# Side-chain substitutions in a nanobody against molybdenum cofactor guanylyltransferase

The target is molybdenum cofactor guanylyltransferase from Oceanospirillum, an enzyme that attaches a guanine nucleotide to the molybdenum cofactor. The site considered here spans strands, helices and adjoining loops, and it mixes hydrophobic side chains with several arginines.

Target sequence: MSKQLNTIRPSEVTAVILAGGQGQRMGGQDKGWVSFNGRPMIHHVLSQVSPQVNHVLINANRSQKEYQSLGCDVVEDIEQGYHGPLMGMLTGLVSAKTDWVLFVPCDIPLLPEDIVQKLAAAIVDHGADIAVVHDGERLQPVISLMHRSLLPSLQEWLAAGKRKIDRWYMQHRMVVVRFDGSSDDFINLNTLQDVQALEQRL

Starting nanobody sequence: EVQLVESGGGLVQPGRSLTLSCAASGFTFILFVMGWYRQAPGKQRELVAAIVDRMANYADSVKGRFTISRDNAKNSIYLQMNSLRPEDTALYYCAASRFSLGGGFDYWGQGTQVTVSS

Predicted starting complex, target first:
């Protein structure tokens, strides 16, 4: 007896690395270009994400030439002056050519190699439009996989002056996905002290 | 078996405060969206507040007066109701869903009555 499997394949996913609109203070540098273990943070994120998806976009409003040197398409926010991650996410939904879009920040260098697989499985299992990471301690709202059909809803949300990602998720069929791996898998590197502390743990 | 047990309802005068509690069991609490609904006699059940992790959402009619909170160690949610009005009189239900969908929750408590009257 065989069943038709419903699955979301890597060929159906675009990853958007959110490198814009974030804190600008890490030694006066764009966070994506701050070194971790001898390589810029963006290199770590890209190397973990690229094998899991069809295409990678980098959303950046600064350092575009440097990001382009990585061989990825770079997209600026489609509208300037916004704070927080939602405009970068909207830009990603506009720019992606696949039905499913993964969002990840540029400052989480230890992302799991199975993040797309687990988020996609939860979407299929629950018939969801959005899967959001829970790292075992808290929700990680920016780390999510969602269907491109959510684009009009996000446009309306932002046009109404709303900015809270969690309240937007609550309007949709969203599932929380817990990751049981290392506590470091989703650690954000926000200061040079954070970088040094993680490097010491290897 | 999923269980949601509300408590804290009662008769209060207008302008006063009340705190509702809901104890949950039978599921992995951190993965669920939790909420409070209310139903006045002869009315449709309506969302009052919902919470996922630390992120709360409120109906316009209660915003600024009611606060939902969540204690993962006790598998519980709470509704702090301030500046109560006669219009807040209703049966208040705790609800839980594995995922958020506007107006849809999978599990419901028995409800606790709140009556706001002179």
């Amino acid at each position: 007896m065989s069943k038709q499997l419903n699955t979301i394949r890597p060929s159906e996913v675009t990853a958007v690395i959110l490198a814009g609109g974030q804190g600008q203070r890490m030694g006066g540098q764009d966070k994506g270009w701050v070194s971790f273990n001898g390589r810029p943070m963006i290199h770590h994120v890209l190397s973990q994400v690229s094998p899991q998806v069809n295409h990678v976009l980098i959303n950046a409003n600064r350092s575009q030439k440097e990001y382009q040197s990585l061989g990825c398409d770079v997209v600026e926010d489609i509208e300037q002056g916004y704070h927080g991650p939602l405009m970068g996410m909207l830009t990603g939904l506009v720019s992606a050519k696949t039905d499913w879009v993964l969002f990840v920040p540029c400052d989480i260098p230890l992302l799991p190699e199975d993040i797309v697989q687990k988020l996609a499985a939860a979407i299929v299992d629950h018939g969801a439009d959005i899967a959001v990471v829970h790292d075992g301690e808290r929700l990680q709202p920016v780390i999510s996989l969602m269907h491109r059909s959510l684009l009009p809803s996000l446009q309306e949300w932002l046009a109404a002056g709303k900015r809270k990602i969690d309240r937007w998720y609550m309007q949709h069929r969203m599932v929380v996905v817990r990751f049981d791996g290392s506590s470091d898998d989703f650690i954000n590197l926000n200061t040079l002290q954070d970088v040094q502390a993680l490097e010491q743990r290897l | 078996e999923v269980q949601l047990v509300e408590s804290g309802g009662g008769l209060v005068q207008p302008g006063r405060s009340l705190t509702l509690s809901c104890a949950a069991s039978g599921f992995t609490f951190i993965l669920f969206v939790m909420g409070w609904y209310r139903q006045a006699p002869g009315k449709q059940r309506e969302l009052v507040a919902a919470i996922v992790d630390r992120m709360a959402n409120y109906a316009d009619s209660v915003k600024g007066r009611f606060t939902i909170s969540r204690d993962n160690a006790k598998n519980s949610i709470y509704l702090q109701m301030n500046s109560l009005r006669p219009e807040d009189t209703a049966l208040y239900y705790c609800a839980a869903s594995r995922f958020s969908l506007g107006g849809g929750f999978d599990y419901w408590g028995q409800g606790t009555q709140v009556t706001v009257s002179s």

All structures and binding outcomes described here are computed predictions, not measurements. Residues are numbered sequentially along each chain, without an antibody numbering scheme.

The starting nanobody uses all three of its complementarity-determining regions (CDRs). In CDR1, I30 and L31 rest against target R178 and V176, respectively. Binder V33 and V52 meet target M170, while D53 in CDR2 lies against the target loop carrying R138 and L139. CDR3 runs along target R173 to V176 and also reaches H126 and M170. Each round makes one substitution in the current lead, the best design so far, which at first is the starting sequence.

## Round 1: L31W

Replacing L31 in CDR1 with tryptophan is expected to hurt binding badly. The leucine makes a hydrophobic contact with target V176, on a strand. With tryptophan, the nanobody cannot be placed reliably on the target, so there are no new contacts to examine. The indole ring may be too large for the space beside the valine. Leucine stays.

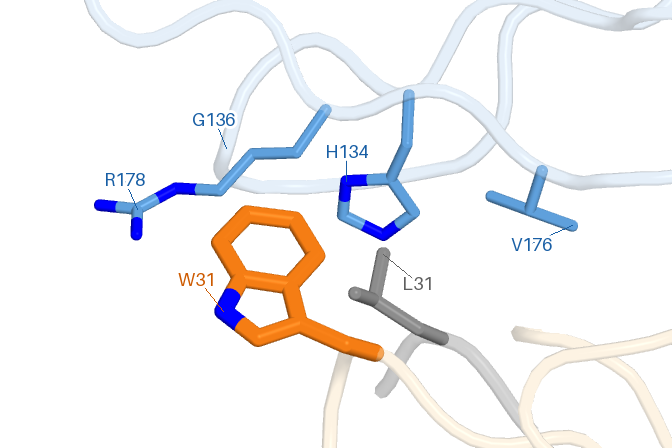
Binder substitution L31W is shown with target H134, G136, V176 and R178, with the old side chain in gray, the new one in orange and target residues in blue. Dashes in these pictures mark polar contacts in a single prediction; the description keeps to bonds found in a majority of the models.

## Round 2: R98W

R98W, in CDR3, is also expected to hurt a great deal. The arginine donates a hydrogen bond to the backbone of target V176, whereas the tryptophan variant yields no dependable model of the complex. Tryptophan has a donor of its own, but its rigid ring probably cannot deliver it to the place that a long, flexible arginine reaches. The substitution is dropped.

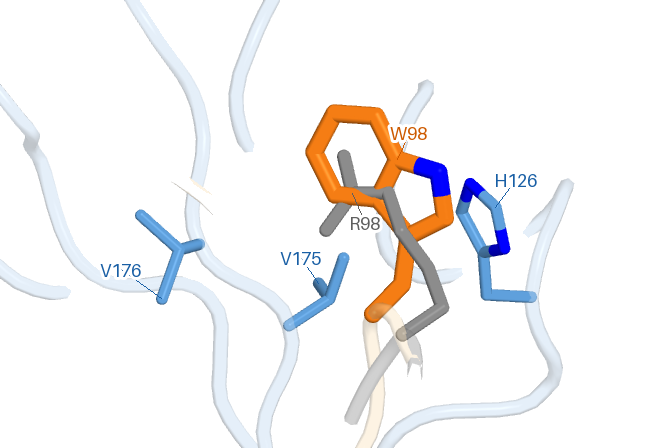
Binder substitution R98W is shown with target H126, V175 and V176.

## Round 3: N57R

An arginine in place of N57 in CDR2 is expected to hurt, though less severely than the preceding substitutions. The asparagine only grazes R167, M170 and Q171 on a target helix, and the variant's position on the target is uncertain. A longer, positively charged side chain could crowd this helix or be repelled by target R167. The current lead keeps N57.

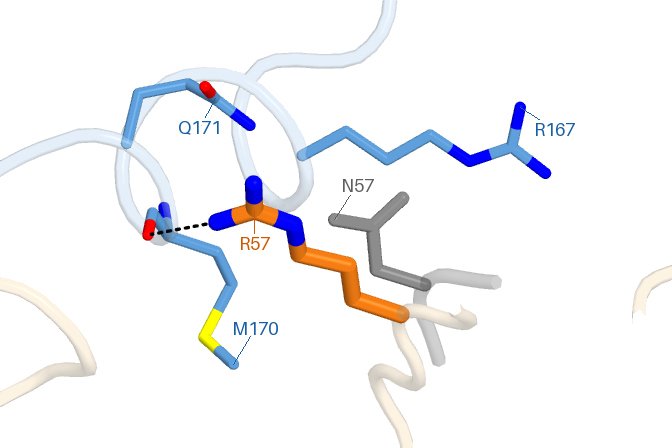
N57R in the binder appears beside target R167, M170 and Q171.

## Round 4: R98F

With R98F, the expected harm to binding is large. Phenylalanine has no side-chain donor to replace the arginine's hydrogen bond to the backbone of target V176, and no trustworthy arrangement of the complex emerges. Together with R98W, this suggests that aromatic surface is a poor exchange for that polar contact. Arginine is retained.

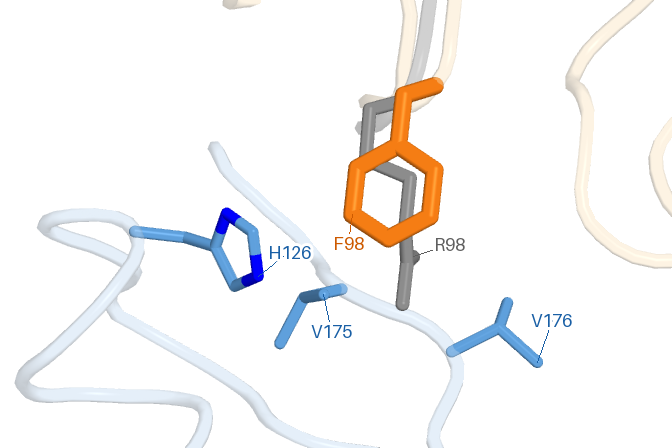
R98F in the binder is drawn with target H126, V175 and V176.

## Round 5: R98S

Serine at binder position 98 is expected to hurt severely as well. It is polar but probably too short to reach the backbone of target V176, and again the complex cannot be modelled with confidence. Because a small residue fares as poorly as the aromatic ones, excess bulk cannot be the whole explanation. The likelier common cause is loss of arginine's combination of reach and hydrogen bonding. R98 stays.

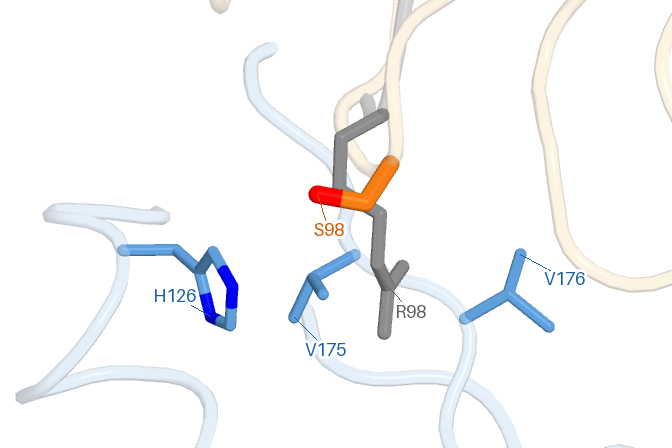
Target H126, V175 and V176 are shown around binder substitution R98S.

## Round 6: L31I

L31I is expected to leave binding about the same. Isoleucine sits against target V176 just as leucine does, and neighboring binder I30 gains a contact with target H134 without evident benefit. A hydrophobic residue of equal size thus seems acceptable where tryptophan is not. The starting sequence remains the current lead.

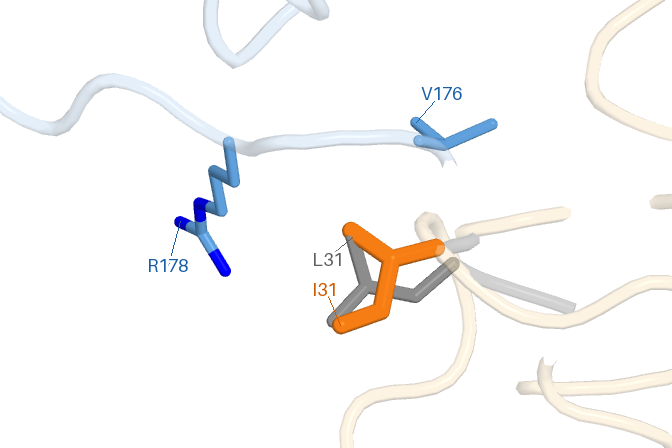
Binder substitution L31I is shown with target V176 and R178.

## Round 7: D53N

Changing D53 in CDR2 to asparagine is expected to hurt. The aspartate nestles against target R138 and L139 and forms a hydrogen bond to the L139 backbone, while the variant has no reliably predicted placement.

The two side chains are nearly the same shape, which points to a chemical cause. Asparagine removes a negative charge near target R138 and replaces an acceptor oxygen with a donor group, and either change could weaken the predicted hold on this loop. Aspartate is kept.

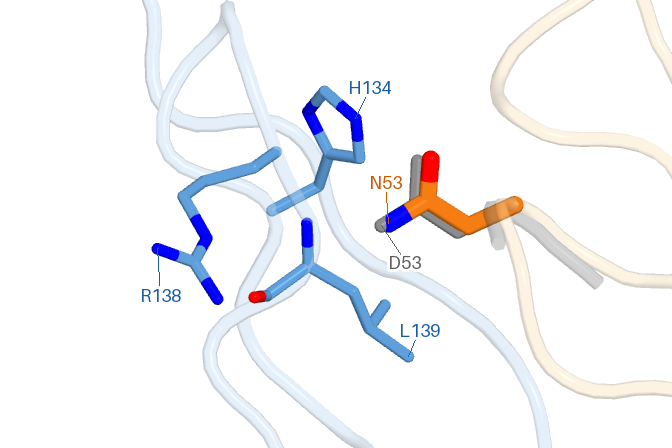
D53N in the binder appears with target H134, R138 and L139.

## Round 8: T28E

T28E, in CDR1, is expected to help. The threonine makes no consistent contact with the target, but the longer, negatively charged glutamate forms a salt bridge with target R178. Binder L31 also comes into contact with that arginine. The benefit plausibly comes from adding a charge pair at a position that had no interaction to give up. The T28E variant becomes the current lead.

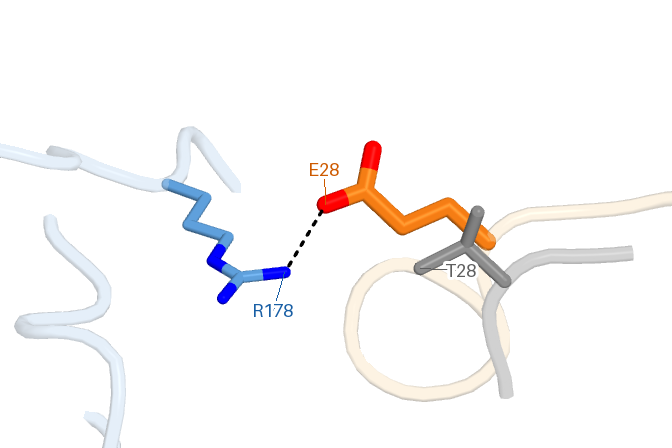
Binder substitution T28E is shown with target R178.

## Round 9: L31T

Threonine at binder position 31 is expected neither to help nor to hurt. It preserves leucine's contacts with target V176 and R178. Elsewhere, binder R98 loses its hydrogen bond to the target V176 backbone and comes to lie against target H126.

Position 31 therefore appears to tolerate a smaller, partly polar residue. The result also suggests that the value of R98 goes beyond that particular hydrogen bond. L31T is not carried forward.

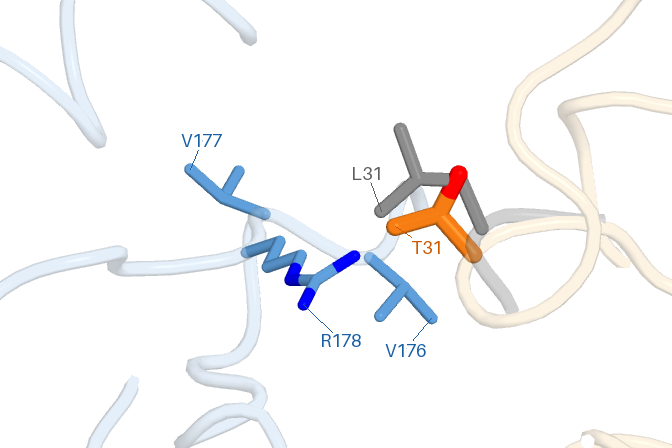
L31T in the binder is drawn beside target V176, V177 and R178.

## Round 10: F99L

Exchanging F99 in CDR3 for leucine is expected to help. The phenylalanine touches target H126, R173 and V175, and leucine keeps these contacts while adding A128. Next to it, binder R98 gains contacts with target H126 and V175. A smaller, branched side chain may fit this surface better than a flat ring, letting its neighbor settle closer too. The current lead is now T28E/F99L.

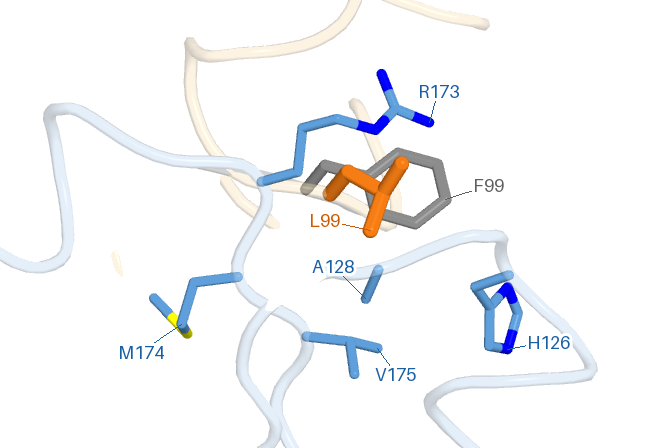
Binder substitution F99L is shown among target H126, A128, R173, M174 and V175.

## Round 11: R54E

The charge reversal R54E, in CDR2, is expected to make little difference. Binder R54 sits close to the similarly charged target R138. Glutamate removes that pairing but forms no lasting contact of its own. Meanwhile, binder N57 gains a contact with target M170, binder S100 and L101 form hydrogen bonds to the M170 backbone, and binder R98 loses touch with target V175.

The contacts do not explain why these changes bring no net gain, although flexible arginines exposed to solvent may repel each other only weakly. The current lead keeps R54.

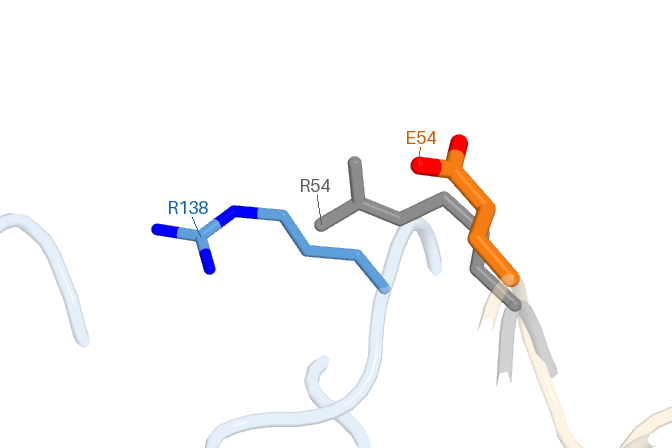
R54E in the binder appears with target R138.

## Round 12: S100G

S100G, in CDR3, is expected to help greatly. In the current lead, the serine rests against target M174, forms hydrogen bonds to the backbone of H172 and M174, and pairs its own backbone with that of M174. Glycine only brushes target M170, H172 and M174.

The rest of the interface shifts. Binder V33 gains contact with target M170, and binder M55 leaves target L139 and meets K164 and R167. Binder R98 and L99 both lose contact with target V175.

The local contacts alone would not suggest an improvement. One possibility is that glycine, with no side chain and more backbone freedom, relieves crowding or strain and lets the nanobody sit better against the target helix. T28E/F99L/S100G becomes the current lead.

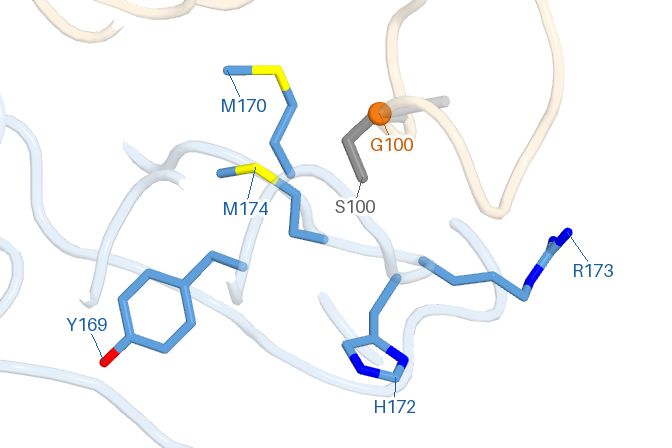
Binder substitution S100G is shown with target Y169, M170, H172, R173 and M174.

## Round 13: L101I

No appreciable change in binding is expected from L101I in CDR3. Both residues lie against target M170 and share a main-chain hydrogen bond with it, although isoleucine gives up the contact with target Q171. Binder G102 gains a main-chain hydrogen bond with M170, and binder N57 moves from target M170 to R167. These exchanges seem to balance, perhaps because the hold on M170 survives. Leucine remains.

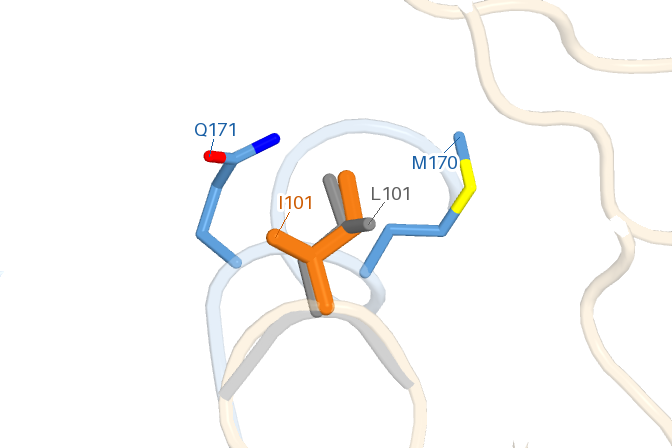
L101I in the binder is drawn with target M170 and Q171.

## Round 14: G103V

Putting valine in place of G103 in CDR3 is expected to hurt substantially. The glycine makes only glancing contact with target H172 and R173, whereas valine presses against R173. Binder L99 regains target V175, and binder G100 forms a main-chain hydrogen bond with target M174. However, binder V33 loses target M170, and binder M55 loses target K164 and R167.

The lost contacts are the very ones that appear with S100G. Valine may stiffen or displace CDR3 enough to draw the other loops away from the helix, at a cost that outweighs its local gains. Glycine is kept.

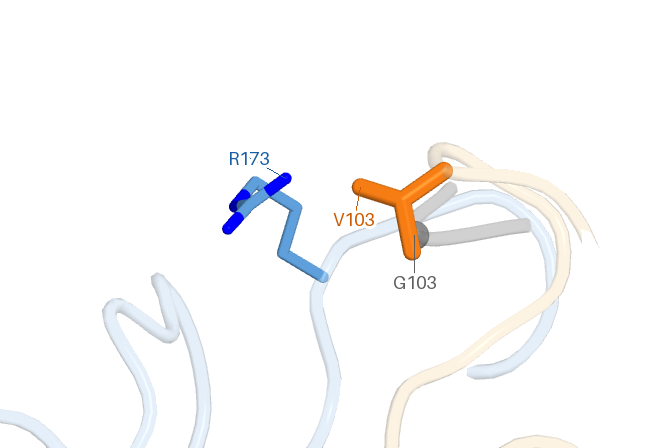
Binder substitution G103V is shown beside target R173.

## Round 15: L31I

Made this time in T28E/F99L/S100G, L31I is again expected to be neutral. Leucine and isoleucine both contact target V176. Binder V33 loses its contact with target M170, which suggests that this contact alone does not account for the large effects of S100G and G103V. The current lead is unchanged.

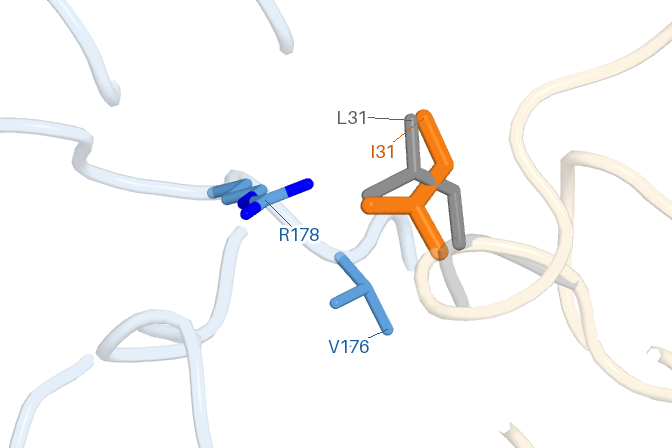
Target V176 and R178 are drawn with binder substitution L31I.

## The resulting design: T28E/F99L/S100G

The best design in the series carries T28E/F99L/S100G. It is predicted to bind far better than the starting nanobody, and its interface is modelled with confidence.

Final nanobody sequence: EVQLVESGGGLVQPGRSLTLSCAASGFEFILFVMGWYRQAPGKQRELVAAIVDRMANYADSVKGRFTISRDNAKNSIYLQMNSLRPEDTALYYCAASRLGLGGGFDYWGQGTQVTVSS

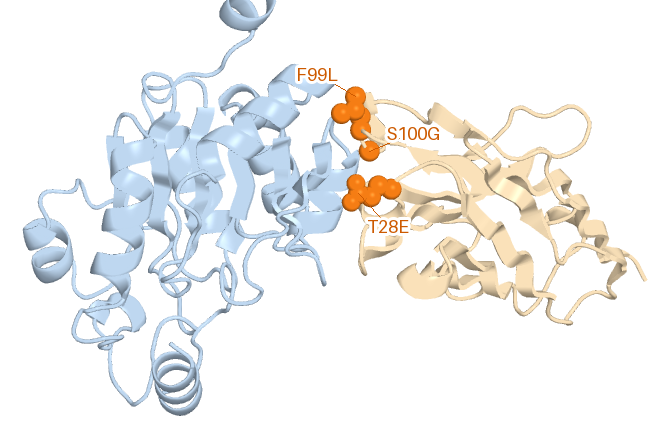
The whole final complex is shown with the target in pale blue, the binder in pale orange and the side chains changed by T28E/F99L/S100G as orange spheres.

## What this target wants from a binder

In CDR1, the predictions favor glutamate at position 28 to pair with target R178. Binder I30 lies against target H134 and R178, and position 31 needs a modestly sized side chain against target V176. Leucine, isoleucine and threonine serve about equally.

In CDR2, they favor aspartate at 53 beside target R138 and L139, and asparagine over arginine at 57. Reversing the charge at 54 matters little. Binder V33 and V52 meet target M170, and M55 meets target K164, D166 and R167, but these binder positions are not varied, so their preferences remain open.

In CDR3, the predictions favor arginine at 98, reaching target H126 and the V176 backbone, and leucine at 99 against target H126 and A128. Either leucine or isoleucine suits 101. Glycine is preferred at 100 and 103, probably because this loop approaches closely through its main chain, with binder L99, L101 and G102 hydrogen bonding to the backbones of target M174, M170 and H172, respectively.

The changes to avoid, because they are expected to hurt binding, are tryptophan at 31, loss of the carboxylate at 53, arginine at 57, an aromatic residue or serine at 98, and a branched side chain such as valine at 103.